Nanobody variants against a bacterial RNA-binding protein

Target, a bacterial RNA-binding protein: MSDHKGQIVRATAGRDKEGIFCVMGVEKETGRLLLADGKRRRAAHPKAKKPRHVETLTQPDRPFDHPAIQKLKQGEPVSDRELRRALAAFKEGITLGER

Starting nanobody (VHH): EVQLLESGGGEVQPGGSLRLSCAASGFTISQYAMSWYRQAPGKQREWVSVIGRNGNTHYAESVKGRFTISRDNAKNTLYLQMSSLRAEDTAVYYCAKLVLRGDRLFDYWGQGTLVTVKP

Predicted structure:
Amino acid sequence: MSDHKGQIVRATAGRDKEGIFCVMGVEKETGRLLLADGKRRRAAHPKAKKPRHVETLTQPDRPFDHPAIQKLKQGEPVSDRELRRALAAFKEGITLGER
Amino acid sequence: EVQLLESGGGEVQPGGSLRLSCAASGFTISQYAMSWYRQAPGKQREWVSVIGRNGNTHYAESVKGRFTISRDNAKNTLYLQMSSLRAEDTAVYYCAKLVLRGDRLFDYWGQGTLVTVKP
């Protein structure tokens, strides 16, 4: 449960409440999760949120299987479009009960 | 009006079994992904299991092999069969309806039913 990058979360507080985001990384000094969706929260300017203000929708040992997520975990840049496509695929899986 | 009513909780010894039920009204459960969550005192809610619209099931690693989610569409009722219960399974269990609207995920929860595993 220590690897946050590439996890898909739901914001539970604030302006982004109920929104679905990808964790781009962890802010070093605060431990806050850096969230982006390639739309309201761009990949280049993710929003820092406290872990208690998100709900993790993926399992750490079963990451969401998508090329953009794999790129992110390998340290490669991920575009807003790639991020939007990954999240759209994840959302489709929610309605099918895959998460 | 959407309502979810959990039942079947109670006190049980380690290794025991319980079946939780969630009677749904105001919607047809087969049209949505339905989940069980649990929350122990002082802890965050933890996802337990999900059954999708197509009947596919998934489980948290901590309960895999011990818990089985199912539904009875004729009774509009969701179930969680729990076996090999352990002290760490002690929690209030909630069933939840998951609804995706645009880019936002909403969940609707029942009141919960308490499961206590105690020797």

The site combined the target's strand residues R10, E18, I20 and E55, the loop around L57 and Q59, and a helix running into a loop from F90 to R99. Numbering is sequential along each chain and follows no antibody scheme. All structures and verdicts on binding came from prediction, and none was measured. Each round was compared with the best design so far, called the reference, initially the starting nanobody.

Round 1 tested G102H in CDR3, where the glycine only grazed target K91. The replacement was computed to be neutral, and the reference stood. The histidine found no steady partner, suggesting that this position contributed little.

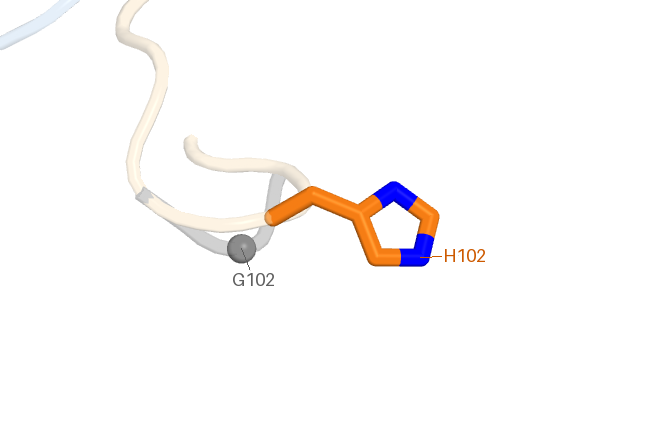
G102H, with the old side chain gray and the new one orange; target residues, blue in close-ups, are too distant to be drawn here. These views use one predicted model apiece and draw its polar contacts as dashes; the description keeps to bonds found in a majority of the models.

Round 2 made L105F in CDR3. The leucine lay against target R10, I20, L57 and I94, while its backbone hydrogen-bonded to R10 and the E18 backbone. This was computed to be strongly unfavorable. The variant could not be placed reliably on the target, perhaps because a rigid aromatic ring did not fit the space that held the branched leucine.

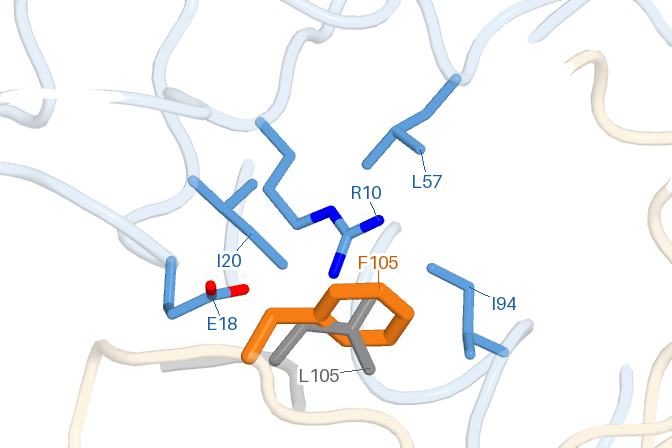
L105F with target R10, E18, I20, L57 and I94.

In round 3, N54W replaced a CDR2 asparagine that brushed target L96. The change was computed to be unfavorable. No dependable pose emerged, so contacts could not explain the result, though the bulk of tryptophan was a possible cause.

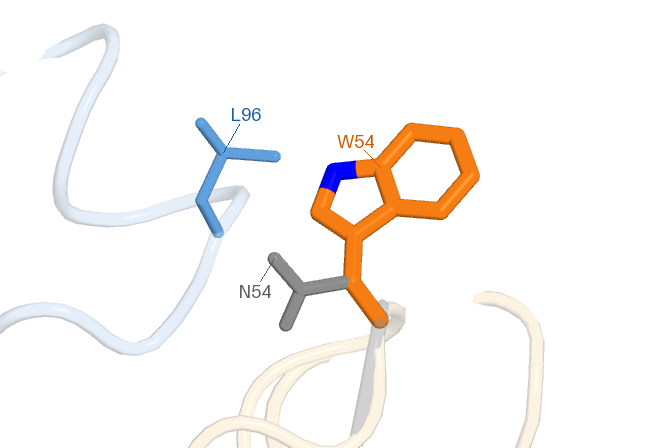
N54W laid onto the earlier design's pose, with target L96.

Round 4 introduced G52L in CDR2, at a glycine in marginal contact with target L96 and G97. Computed to be favorable, this variant became the reference. L52 packed against target I94 and the pose shifted. Binder Q31 and Y32 now met target L96, with Q31 also forming a backbone-to-backbone hydrogen bond, while binder H58 left target E98 and binder L105 left I94. Covering the hydrophobic I94 with leucine probably helped, although the gain may have been spread across the rearranged interface.

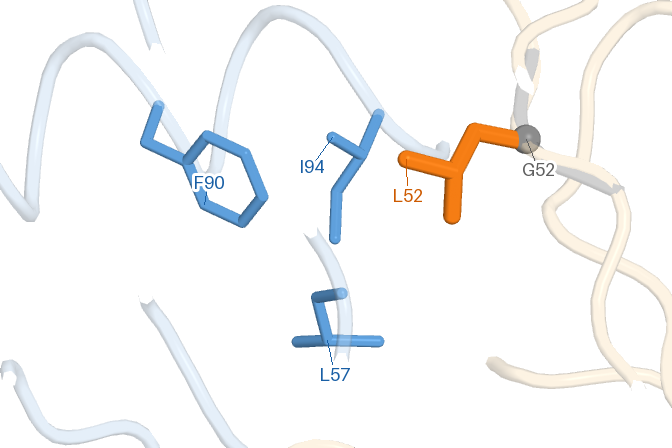
G52L with target L57, F90 and I94, the old binder laid onto the new pose.

Round 5 tried H58N in CDR2. In the shifted pose, the histidine lay along target T56 through Q59 and hydrogen-bonded to the backbone of L57, T58 and Q59. The replacement was computed to be favorable and joined G52L in the reference. The asparagine bonded to the backbone of T56 and T58 and rested on Q59, and binder V50 gained contact with target L57. A smaller side chain may have let this loop sit more comfortably against the nanobody.

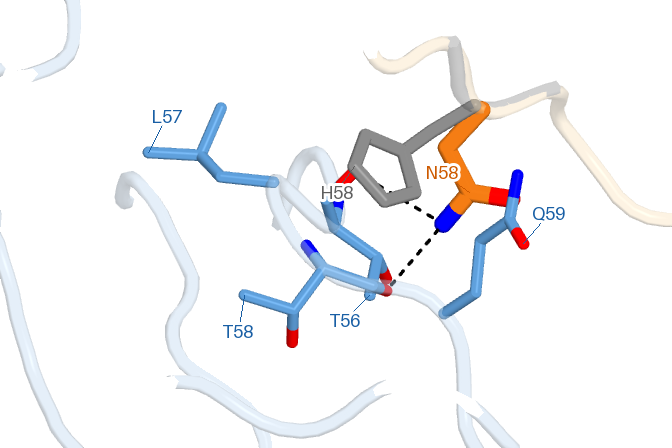
H58N with target T56, L57, T58 and Q59.

Round 6 examined R53L. This CDR2 arginine touched target I94, T95 and L96 and shared a backbone hydrogen bond with I94. The edit was computed to be unfavorable. Leucine still touched I94 and T95 but lost L96 and the hydrogen bond. Binder L52 also came off I94, and the salt bridge from binder K97 to target E98 disappeared. The long arginine seemed to help keep this target segment aligned.

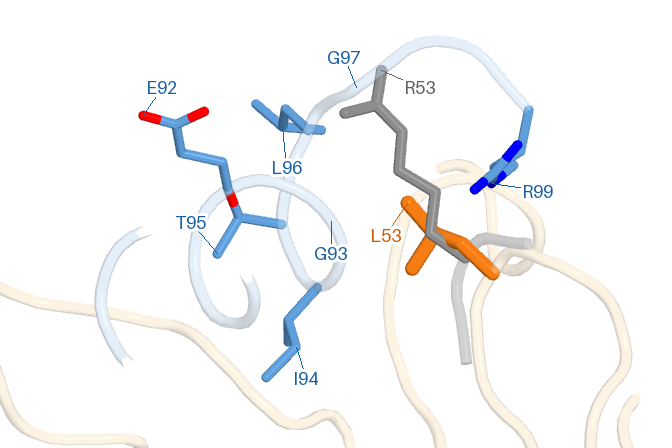
R53L with target E92 through G97 and R99.

In round 7, L52K changed the leucine resting on target I94. It was computed to be highly unfavorable, and L52 stayed. No reliable pose was obtained. Lysine has a long aliphatic stem, but burying its charged tip against a nonpolar patch would probably be costly.

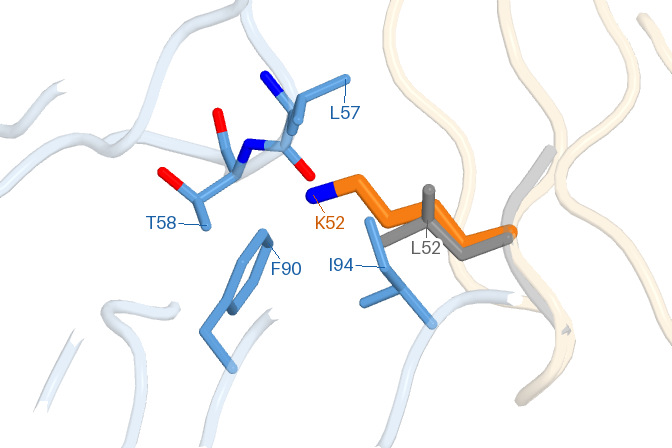
L52K laid onto the earlier design's pose, with target L57, T58, F90 and I94.

Round 8 made Q31L in CDR1, where glutamine contacted target L96 and hydrogen-bonded to it through both backbones. The effect was computed to be neutral, so Q31 was retained. Leucine preserved both interactions, consistent with a contact that depended little on side-chain identity.

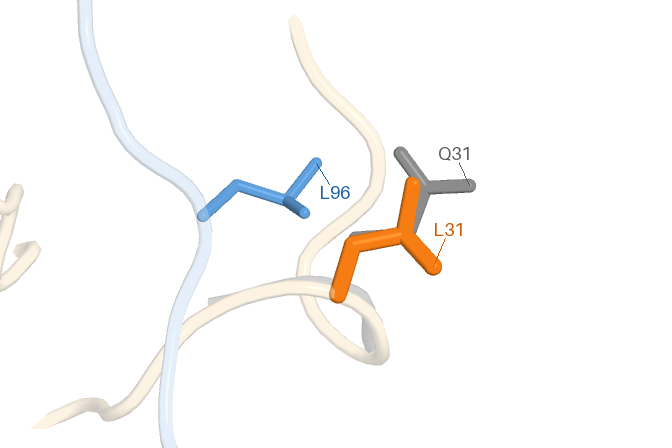
Q31L with target L96.

Round 9 tested S35H at a CDR1 serine that scarcely reached target E55. This replacement was computed to be unfavorable. The histidine packed against target I94 and bonded to its backbone, but the pose moved and binder Q31 and Y32 lost their hold on target L96. The larger side chain apparently made its own contacts at the expense of more useful ones.

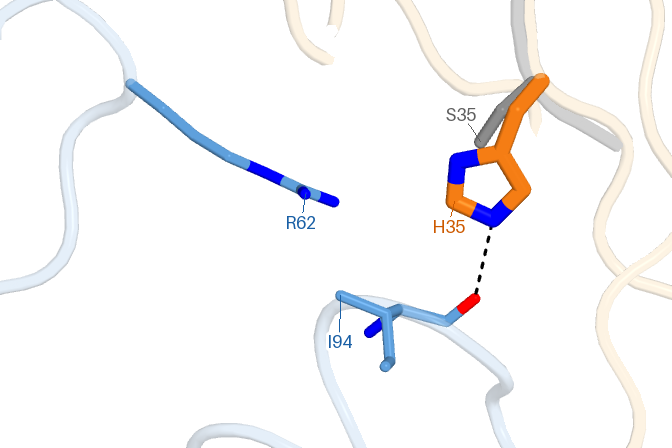
S35H with target R62 and I94, the old binder laid onto the new pose.

Round 10 introduced L105D. The leucine now sat against target R10 and I20, still with its backbone bonds to R10 and E18. The change was computed to be very unfavorable. The complex could not be modelled with confidence. Despite the nearby R10, aspartate probably suffered from giving up nonpolar packing and bringing a negative charge toward E18.

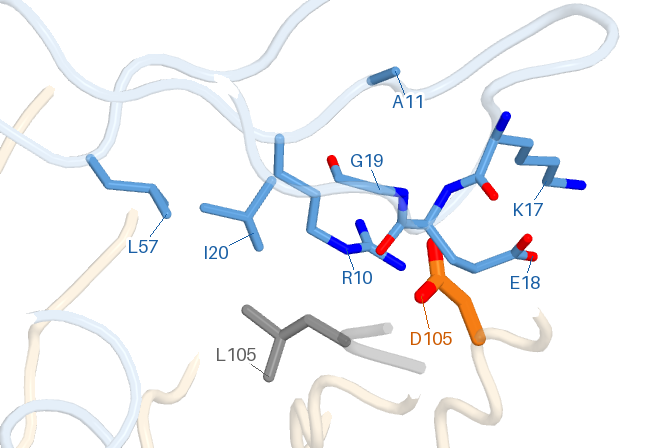
L105D laid onto the earlier design's pose, with target R10, A11, K17 through I20 and L57.

In round 11, N58D altered the asparagine that bonded to the backbone of target T56 and T58 and touched Q59. It was computed to be strongly unfavorable. Aspartate only skimmed target T58, Q59 and R62, and binder L100 lost its backbone bond to target L96. Although similar to asparagine in size, aspartate cannot donate side-chain hydrogen bonds, and its charge was probably hard to strip of water against this loop.

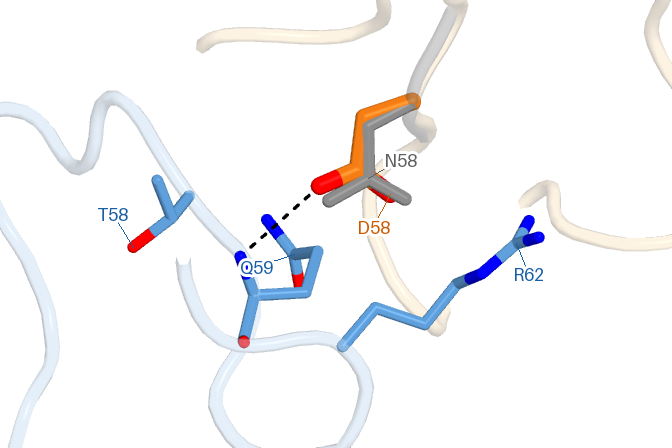
N58D with target T58, Q59 and R62, the old binder laid onto the new pose.

Round 12 tried N58A at the same asparagine, with its links to target T56, T58 and Q59. The replacement was computed to be favorable, and the reference became G52L/H58A. Alanine nestled against T56, L57 and Q59, and binder N56 gained packing with target R62. Side-chain hydrogen bonds thus appeared dispensable here. The predicted order of alanine, asparagine, then histidine, together with the aspartate result, suggested a preference for small and uncharged residues.

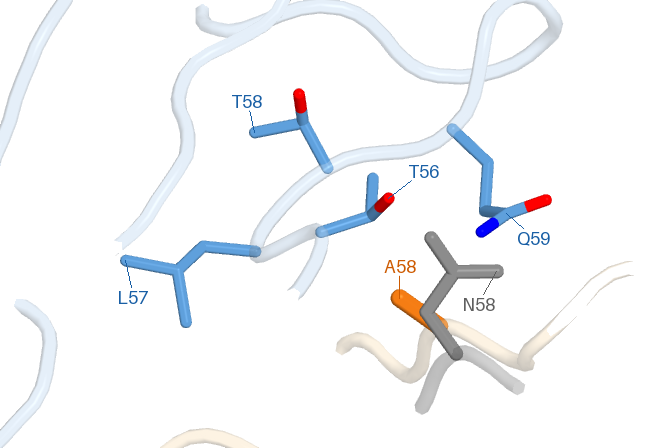
N58A with target T56, L57, T58 and Q59.

Round 13 made L105E, replacing the leucine that contacted target R10, E18 and I20. This was computed to be unfavorable by a wide margin, and it yielded no trustworthy pose. Glutamate reaches farther than aspartate but presumably posed the same problem, a charge where nonpolar packing was needed.

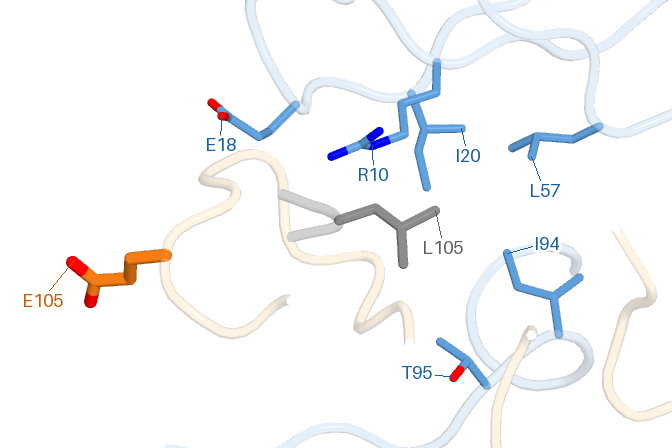
L105E laid onto the earlier design's pose, with target R10, E18, I20, L57, I94 and T95.

Round 14 examined R101N in CDR3, where arginine formed a salt bridge with target E98 and lay against R99. Computed to be neutral, the edit was not carried forward. Asparagine kept only a glancing contact with E98. The bridge may have been worth little, as is common when water competes for surface charges.

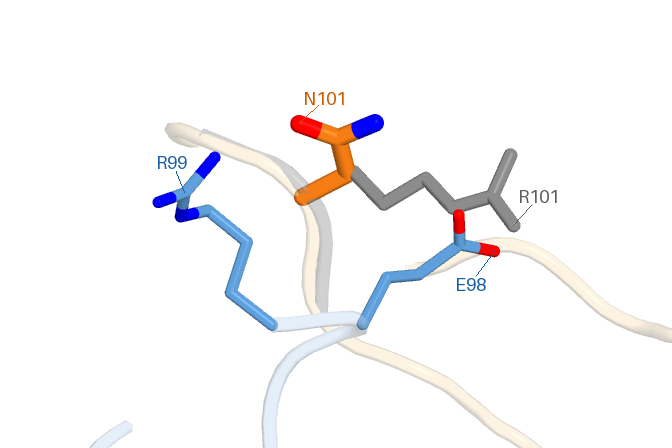
R101N with target E98 and R99.

In round 15, A33Y replaced a CDR1 alanine whose backbone hydrogen-bonded to target T95 and the I94 backbone. The result was computed to be highly unfavorable. Tyrosine touched I94, but those bonds were gone. Binder Q31 lost its bond to target L96, Y32 its packing there, and L52 a contact with target F90. The ring probably wedged the backbones apart.

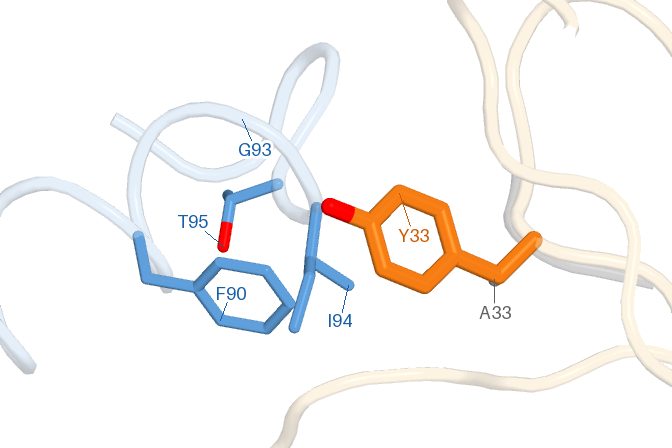
A33Y with target F90, G93, I94 and T95.

Round 16 tested A33G at the same alanine, bonded to target I94 and T95. It was computed to be unfavorable. Glycine kept those bonds, and the changes elsewhere, binder L105 gaining target I94 and binder D107 losing its packing against target R10, did not clearly explain the result. Greater backbone flexibility or the missing methyl group may have been responsible.

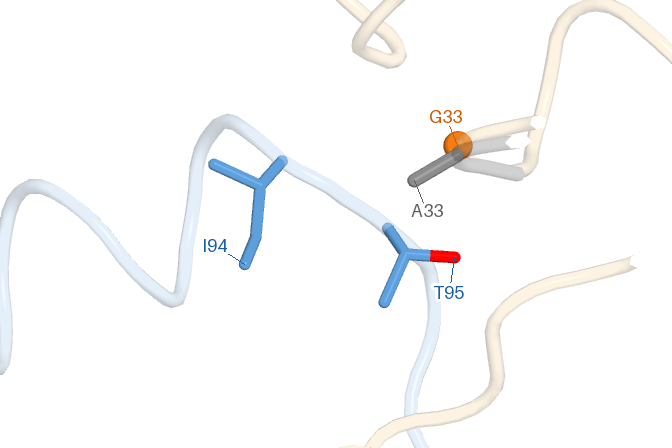
A33G with target I94 and T95.

The best design in the series was G52L/H58A. Its interface was confidently modelled, and its predicted binding was far more favorable than that of the start.

Final nanobody: EVQLLESGGGEVQPGGSLRLSCAASGFTISQYAMSWYRQAPGKQREWVSVILRNGNTAYAESVKGRFTISRDNAKNTLYLQMSSLRAEDTAVYYCAKLVLRGDRLFDYWGQGTLVTVKP

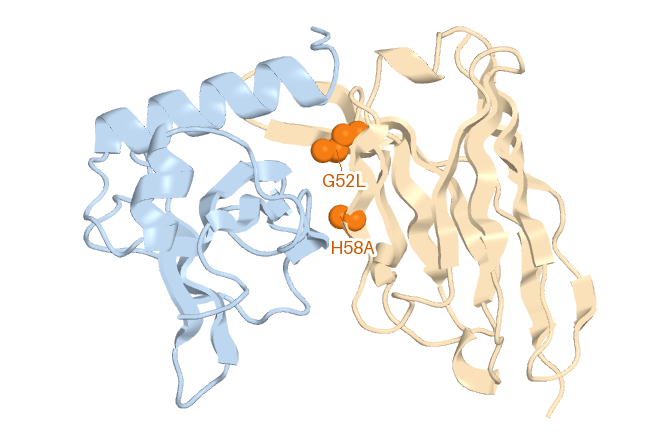
The whole final complex, with the target pale blue, the binder pale orange and the side chains of binder L52 and A58 as orange spheres.

The predictions favored a binder with leucine at 52 against target F90 and I94, leucine at 105 against target R10 and I20, and a small, uncharged residue at 58, with alanine the best tried, against target T56, L57 and Q59. They also favored preserving backbone hydrogen bonds from binder Q31, A33, R53 and L100 to the target stretch from I94 to E98, with alanine preferred at 33, arginine at 53 and serine nearby at 35. Salt bridges from binder K97 to target E98, D103 to K39 and K91, and D107 to R10 completed the modelled interface but were not tested directly. Binder positions 31, 101 and 102 each tolerated the replacement tried. The predictions argued against lysine at 52, acidic residues at 58 or 105, bulky rings at 33, 35, 54 or 105, leucine at 53 and glycine at 33.